The target was a MafI family immunity protein from Actinomycetes, possibly a single domain of it. Its site was a largely helical surface on which acidic side chains lay among leucines and aromatic residues.

Target sequence: MDAVEYTAEIKELLEESLISTPSVAVDVRDLLVAGEFSLAFDTMCSWIYEDELPISSDFYERLVRLSEDLGSHDLITLMHELVTG

The starting design was a 67-residue minibinder that met this site with two helices and the loop between them: MVFVLEIVIAKLAKRLREVERLVASGEKPKGSGVSPEELVPILERVISFEDPKYRSKEFRERLRESQ

Predicted complex (target, then binder):
């Protein structure tokens, strides 16, 4: 993926997520503008996980694909427990 | 409860230290949409928001409600 593709995919996941705290969205977007895609991904995932927000299996598979491409693997195994059909 | 939040804060702090070194040396990170000088305050803000003290907002609100 290139920078445009990372930005688009992470923004889509952020919008589809149950994250409702506006400051999280600002932080993720600022990291994307700065080109810090791995950190933006990790920040988004950390809020989903810590707030125990449910995610679909399709959402999780998209996270897995991004984690492999970004090389950011710390969170993704933990995120599996949030999957709800 | 060792948390994803602590892992992410450690990664953000590591990146902040790296960017601070780039500012000092005058180098630029590859692929960045902003200068290293602009990136420092962004990382500092994100770290402060991810900090466990900030995440304990619910705890502080519960204490306030119990008074």
């Amino acid at each position: 993926m290139d920078a445009v593709e990372y930005t688009a995919e992470i923004k889509e996941l952020l919008e589809e997520s149950l994250i409702s705290t506006p400051s999280v969205a600002v932080d993720v977007r600022d990291l994307l503008v700065a080109g810090e895609f791995s950190l933006a991904f990790d920040t988004m995932c950390s809020w989903i996980y810590e707030d125990e927000l449910p995610i679909s299996s399709d959402f999780y598979e998209r996270l897995v694909r991004l984690s492999e491409d970004l090389g950011s693997h710390d969170l993704i195994t933990l995120m599996h427990e949030l999957v709800t059909g | 409860m060792v948390f994803v939040l602590e892992i992410v804060i450690a990664k953000l702090a590591k990146r902040l230290r790296e960017v601070e070194r780039l500012v000092a040396s005058g180098e630029k990170p590859k692929g960045s949409g902003v200068s290293p000088e602009e990136l420092v305050p962004i990382l500092e803000r994100v770290i402060s928001f991810e900090d466990p003290k900030y995440r304990s907002k619910e705890f502080r609100e519960r204490l306030r409600e119990s008074q």

All structures and binding outcomes described here were computed from models of the complex, and none was measured. Each mutant was made from the working design, the best so far, and compared with it. Residues belong to the binder unless assigned to the target.

The first mutant, L43→Q/R55→N, altered helix 2, where L43 grazed target L31 and L39, and R55 lay against target W47 and E50 while forming a salt bridge with target D51. It came out far behind in the prediction. No reliable pose emerged, so lost charge pairing and lost hydrophobicity were only possible explanations.

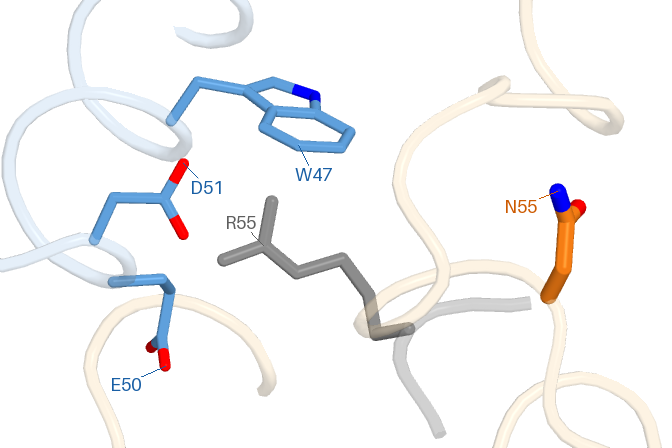
R55→N, overlaid on the earlier pose, is shown with the old side chain gray, the new one orange and target W47, E50 and D51 blue. Here and below, any dashes link polar atoms that lie close in one sampled model; the discussion ignores those that don't recur across predictions.

In F3→L/L43→I, both original residues were marginal: F3 brushed target E50, and L43 target L31 and L39. The prediction put this mutant about level, and it was not kept. Neither new residue held a stable contact, suggesting that these positions tolerated a hydrophobic exchange.

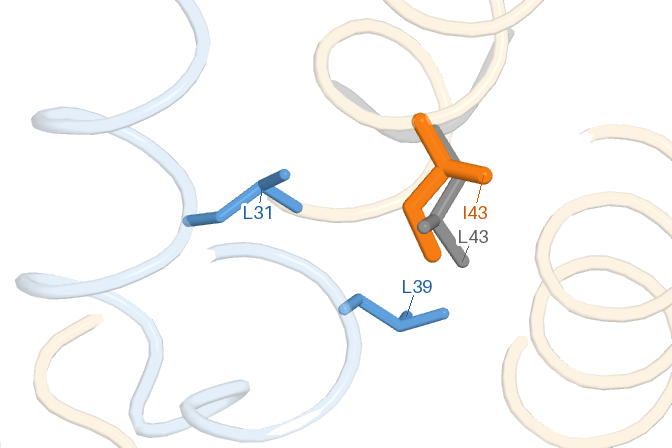
L43→I is shown beside target L31 and L39.

G33→M/E50→N replaced a loop glycine, hydrogen-bonded backbone to backbone with target A34, and a helix 2 glutamate bonded to target S46 and W47. The predicted standing hardly changed, and the starting design stayed. M33 kept the backbone bond and rested on target A34 and G35, whereas N50 bonded only to target W47; gains and losses may have cancelled.

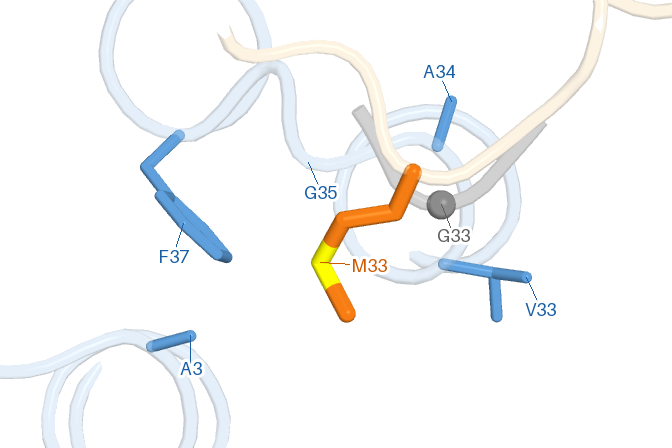
G33→M is shown near target V33, A34 and G35.

V8→A/R15→Q changed helix 1, where V8 sat against target D42, S46 and L75, and R15 lay on target L39 and paired with target E36. This mutant fell behind in the prediction. A8 scarcely reached the target, and Q15 offered a hydrogen bond in place of the salt bridge. Either loss could have been responsible.

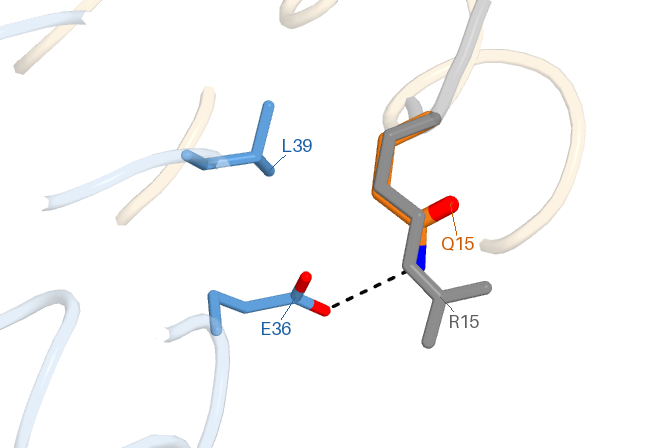
R15→Q is shown with target E36 and L39.

L12→F/L39→F enlarged two leucines, L12 of helix 1 on target L39, and L39 of helix 2 on target E36. The prediction placed it far behind. The complex could not be modelled with confidence, leaving crowding by the rings a conjecture.

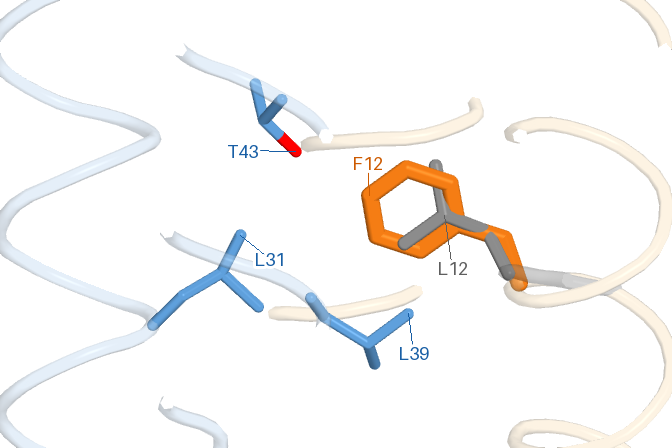
L12→F is shown among target L31, L39 and T43.

V2→G/L39→H combined a replacement near the N terminus, where V2 had no lasting contact, with another at the leucine resting on target E36. It came out far ahead in the prediction and became the working design. G2 remained free, but H39 lay against target A34 and E36 and hydrogen-bonded to the latter, while the backbone bond of G33 moved from target A34 to V33. A compact hydrogen-bond donor plausibly suited the carboxylate better than leucine, although the two replacements were not separated.

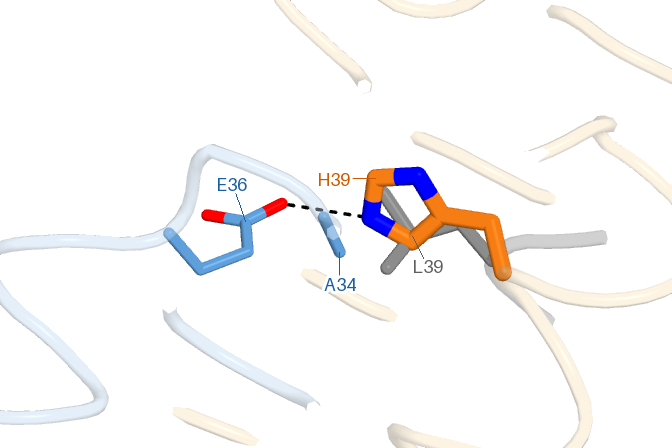
L39→H is shown beside target A34 and E36.

E50→Q/P52→A followed in helix 2, where E50 now only skimmed target T43, S46 and W47, and P52 had no regular partner. The mutant moved ahead in the prediction, and both replacements were carried forward. Q50 hydrogen-bonded to target S46 and W47, A52 stayed off the target, and F3, F49 and K53 gained contacts with target L78, T21 and W47, respectively. Removing a negative charge near an acidic surface may have helped, as may relieving the helix of a proline.

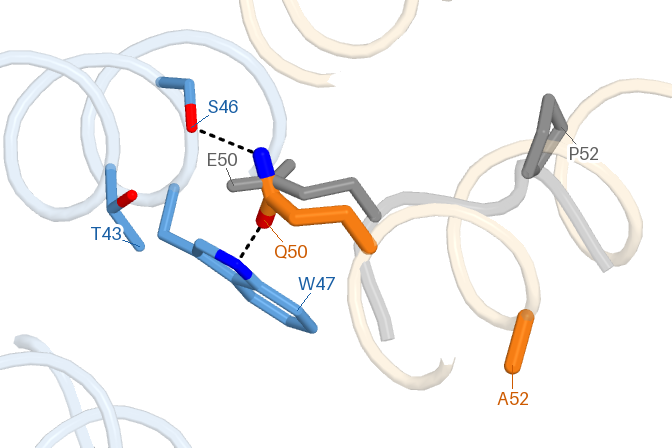
E50→Q/P52→A is shown with target T43, S46 and W47.

V4→L/Q50→Y enlarged that glutamine, with its bonds to target S46 and W47, and a helix 1 valine set among target S46, Y49, E50 and L75. In the prediction it trailed far behind. L4 reached target L78 but left target S46 and E50, and Y50 spread over target T43, S46 and W47. V8 also lost target S46, suggesting that added bulk displaced helix 1.

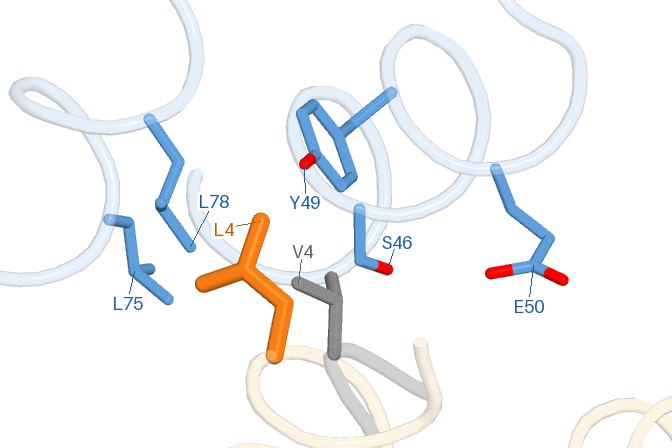
V4→L is shown among target S46, Y49, E50, L75 and L78.

Before the replacements F49→N/K53→R in helix 2, F49 covered target T21, S23, V24 and W47, and K53 touched target W47 and paired with target D51. The mutant came out behind in the prediction. R53 preserved the lysine's interactions, but N49 made only a hydrogen bond to target D27, so the lost aromatic packing seemed the likelier cause.

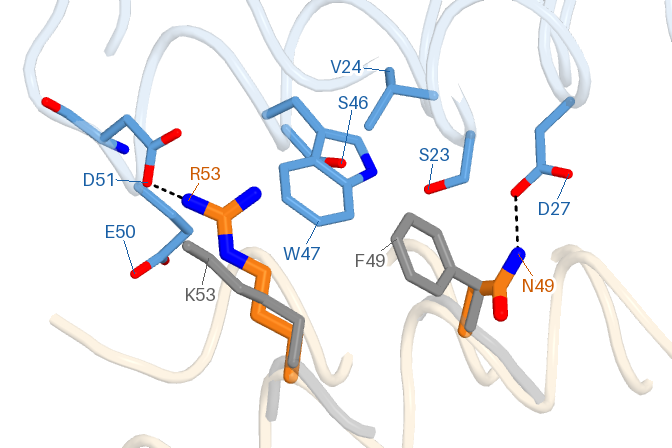
F49→N/K53→R is shown with target S23, V24, D27, W47 and D51.

K11→N/V34→W removed a helix 1 lysine bridging target D42 and D74 and enlarged a loop valine lying on target A34. It finished far behind in the prediction. With no dependable pose, the missing salt bridges could not be distinguished from a poorly fitting tryptophan.

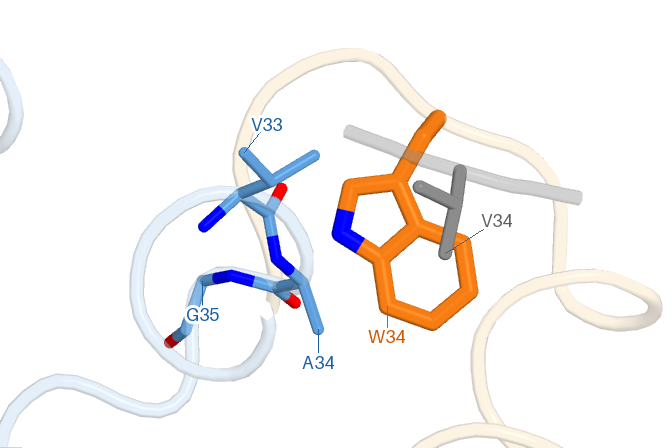
V34→W is shown near target V33, A34 and G35.

L12→F/R15→D changed two residues resting on target L39, of which the arginine also paired with target E36. The prediction left this mutant far behind. F12 reached target L31 as well as L39, D15 set its negative charge beside target E36, and F3, V4 and V8 each lost a contact. Repulsion probably contributed, though both mutants containing F12 had fared poorly.

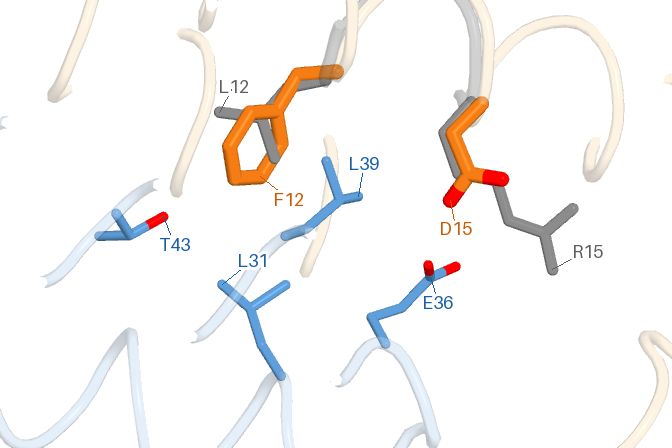
L12→F/R15→D is shown with target L31, E36, L39 and T43.

H39→L/V46→I reverted the histidine bonded to target E36 and extended a helix 2 valine lying on target D27 and L31. It ended behind in the prediction. I46 kept the same partners, while the restored leucine only grazed target A34 and E36, consistent with a useful role for the histidine's hydrogen bond.

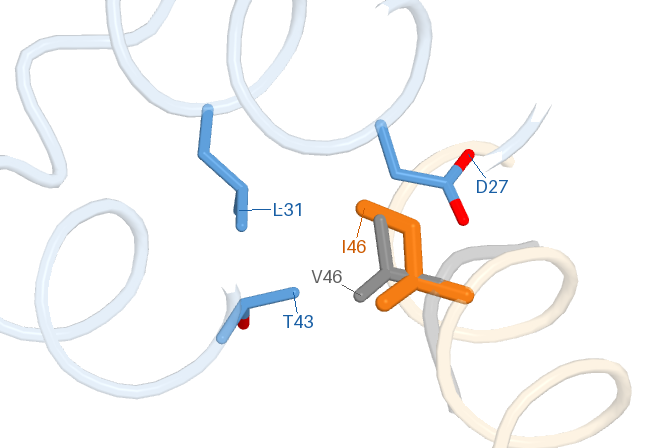
V46→I is shown beside target D27, L31 and T43.

In R45→L/Q50→D, the helix 2 arginine had been only lightly touching target D27, and the glutamine had been bonded to target S46 and W47. The working design stayed ahead in the prediction. L45 found no stable partner, and D50 bonded to target W47 but lay near target D27, where like charges probably repelled.

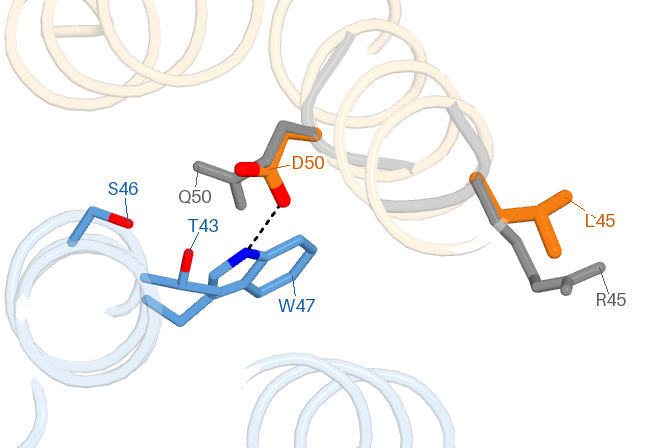
R45→L/Q50→D is shown with target T43, S46 and W47.

S32→N/Q50→Y replaced the same glutamine along with a loop serine bonded to the backbone of target A34. This pair came out far behind in the prediction. N32 made only glancing contacts, and although Y50 bonded to target S46 and W47, V4 and V8 lost packing, as in the earlier tyrosine mutant. The ring may have been too large for helix 1 to stay seated.

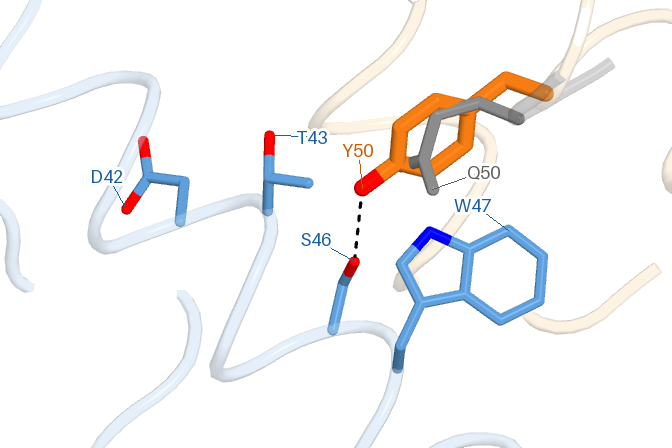
Q50→Y is shown among target D42, T43, S46 and W47.

I7→F/H39→Y placed larger side chains where I7 of helix 1 met target D74 and H39 met target A34 and E36. The prediction ranked it far behind. Yet F7 added target L75 and Y39 retained the histidine's interactions. Although K57 lost its packing on target E50, the contacts did not explain so large a drop.

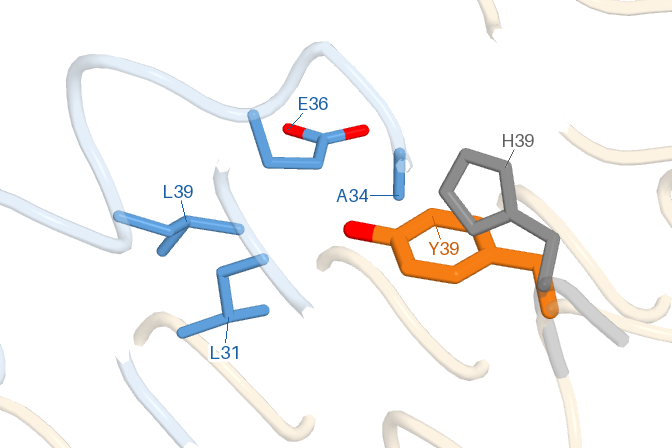
H39→Y is shown with target L31, A34, E36 and L39.

E20→R/Q50→R added positive charge at a helix 1 position with no settled contact and at the glutamine bonded to target S46 and W47. It dropped behind in the prediction. R50 bonded to target S46 but merely lay against target W47, while V4, V8 and F49 lost contacts. Its length may have outweighed any attraction to the acidic surface.

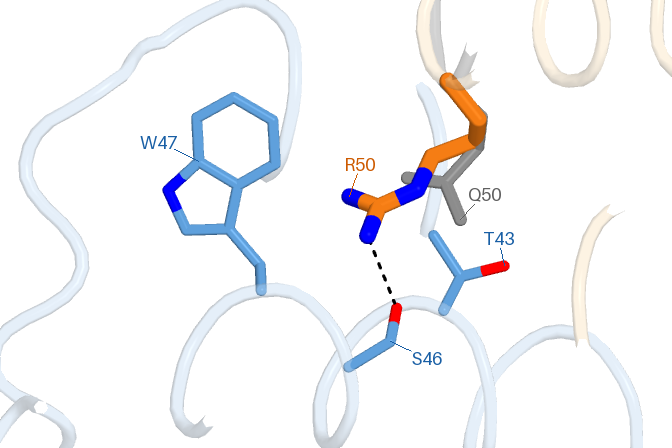
Q50→R is shown beside target T43, S46 and W47.

M1→G/V4→A trimmed the terminal methionine, which brushed target E50, and the valine among target S46, Y49, E50 and L75. The mutant came out ahead in the prediction and was adopted. G1 remained peripheral, A4 kept all those partners except target L75, F3 gained a backbone hydrogen bond to target E50, and I7 reached target L75. Smaller side chains perhaps let helix 1 settle closer, in keeping with the poor showing of the mutant carrying L4.

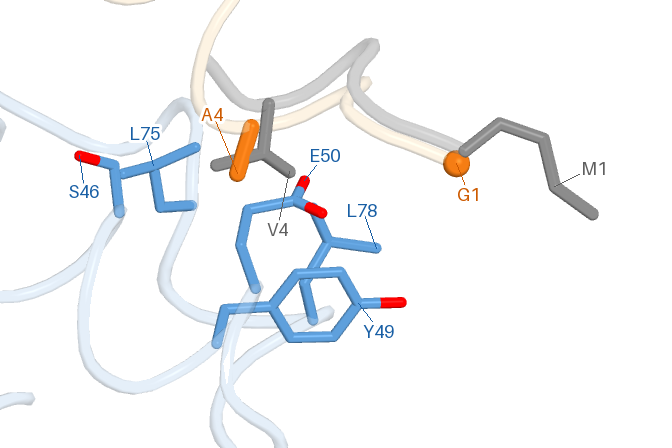
M1→G/V4→A is shown with target S46, Y49, E50, L75 and L78.

This last mutant was the best overall, carrying M1→G/V2→G/V4→A/L39→H/E50→Q/P52→A. It stood far ahead of the starting design in the prediction, with a confidently modelled interface.

Final sequence: GGFALEIVIAKLAKRLREVERLVASGEKPKGSGVSPEEHVPILERVISFQDAKYRSKEFRERLRESQ

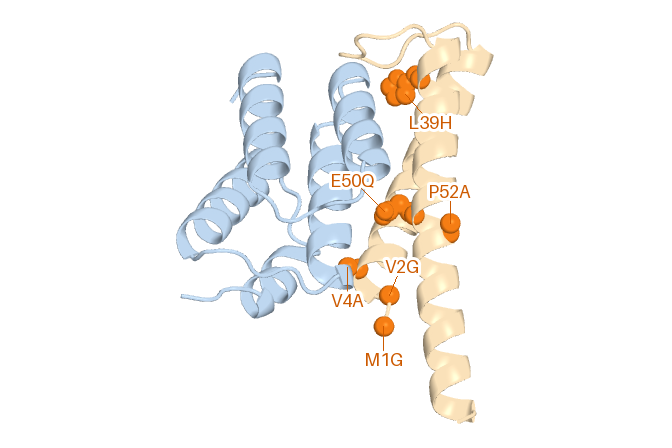
The final complex is shown with the target pale blue, the binder pale orange and the side chains that differ from the start as orange spheres.

Because replacements always came in pairs, the preferences of single positions remained inferences. The predictions favored basic residues facing the target's acids: K11 at target D42 and D74, R15 at target E36, R45 at target D27 and D30, and K53 at target D51. Nonpolar packing came from V8 on target D42 and S46, L12 on target L39, and the ring of F49 on target T21, S23 and W47. They also favored a small residue at position 4, with the nearby backbone bonding to target E50, and moderately sized polar residues at two sites: histidine at 39 for target E36, and glutamine at 50 for target S46 and W47. The changes to avoid, by these predictions, were extra bulk at positions 4, 12, 39 and 50, aspartate near target E36 or D27, and loss of the salt bridges or the aromatic packing.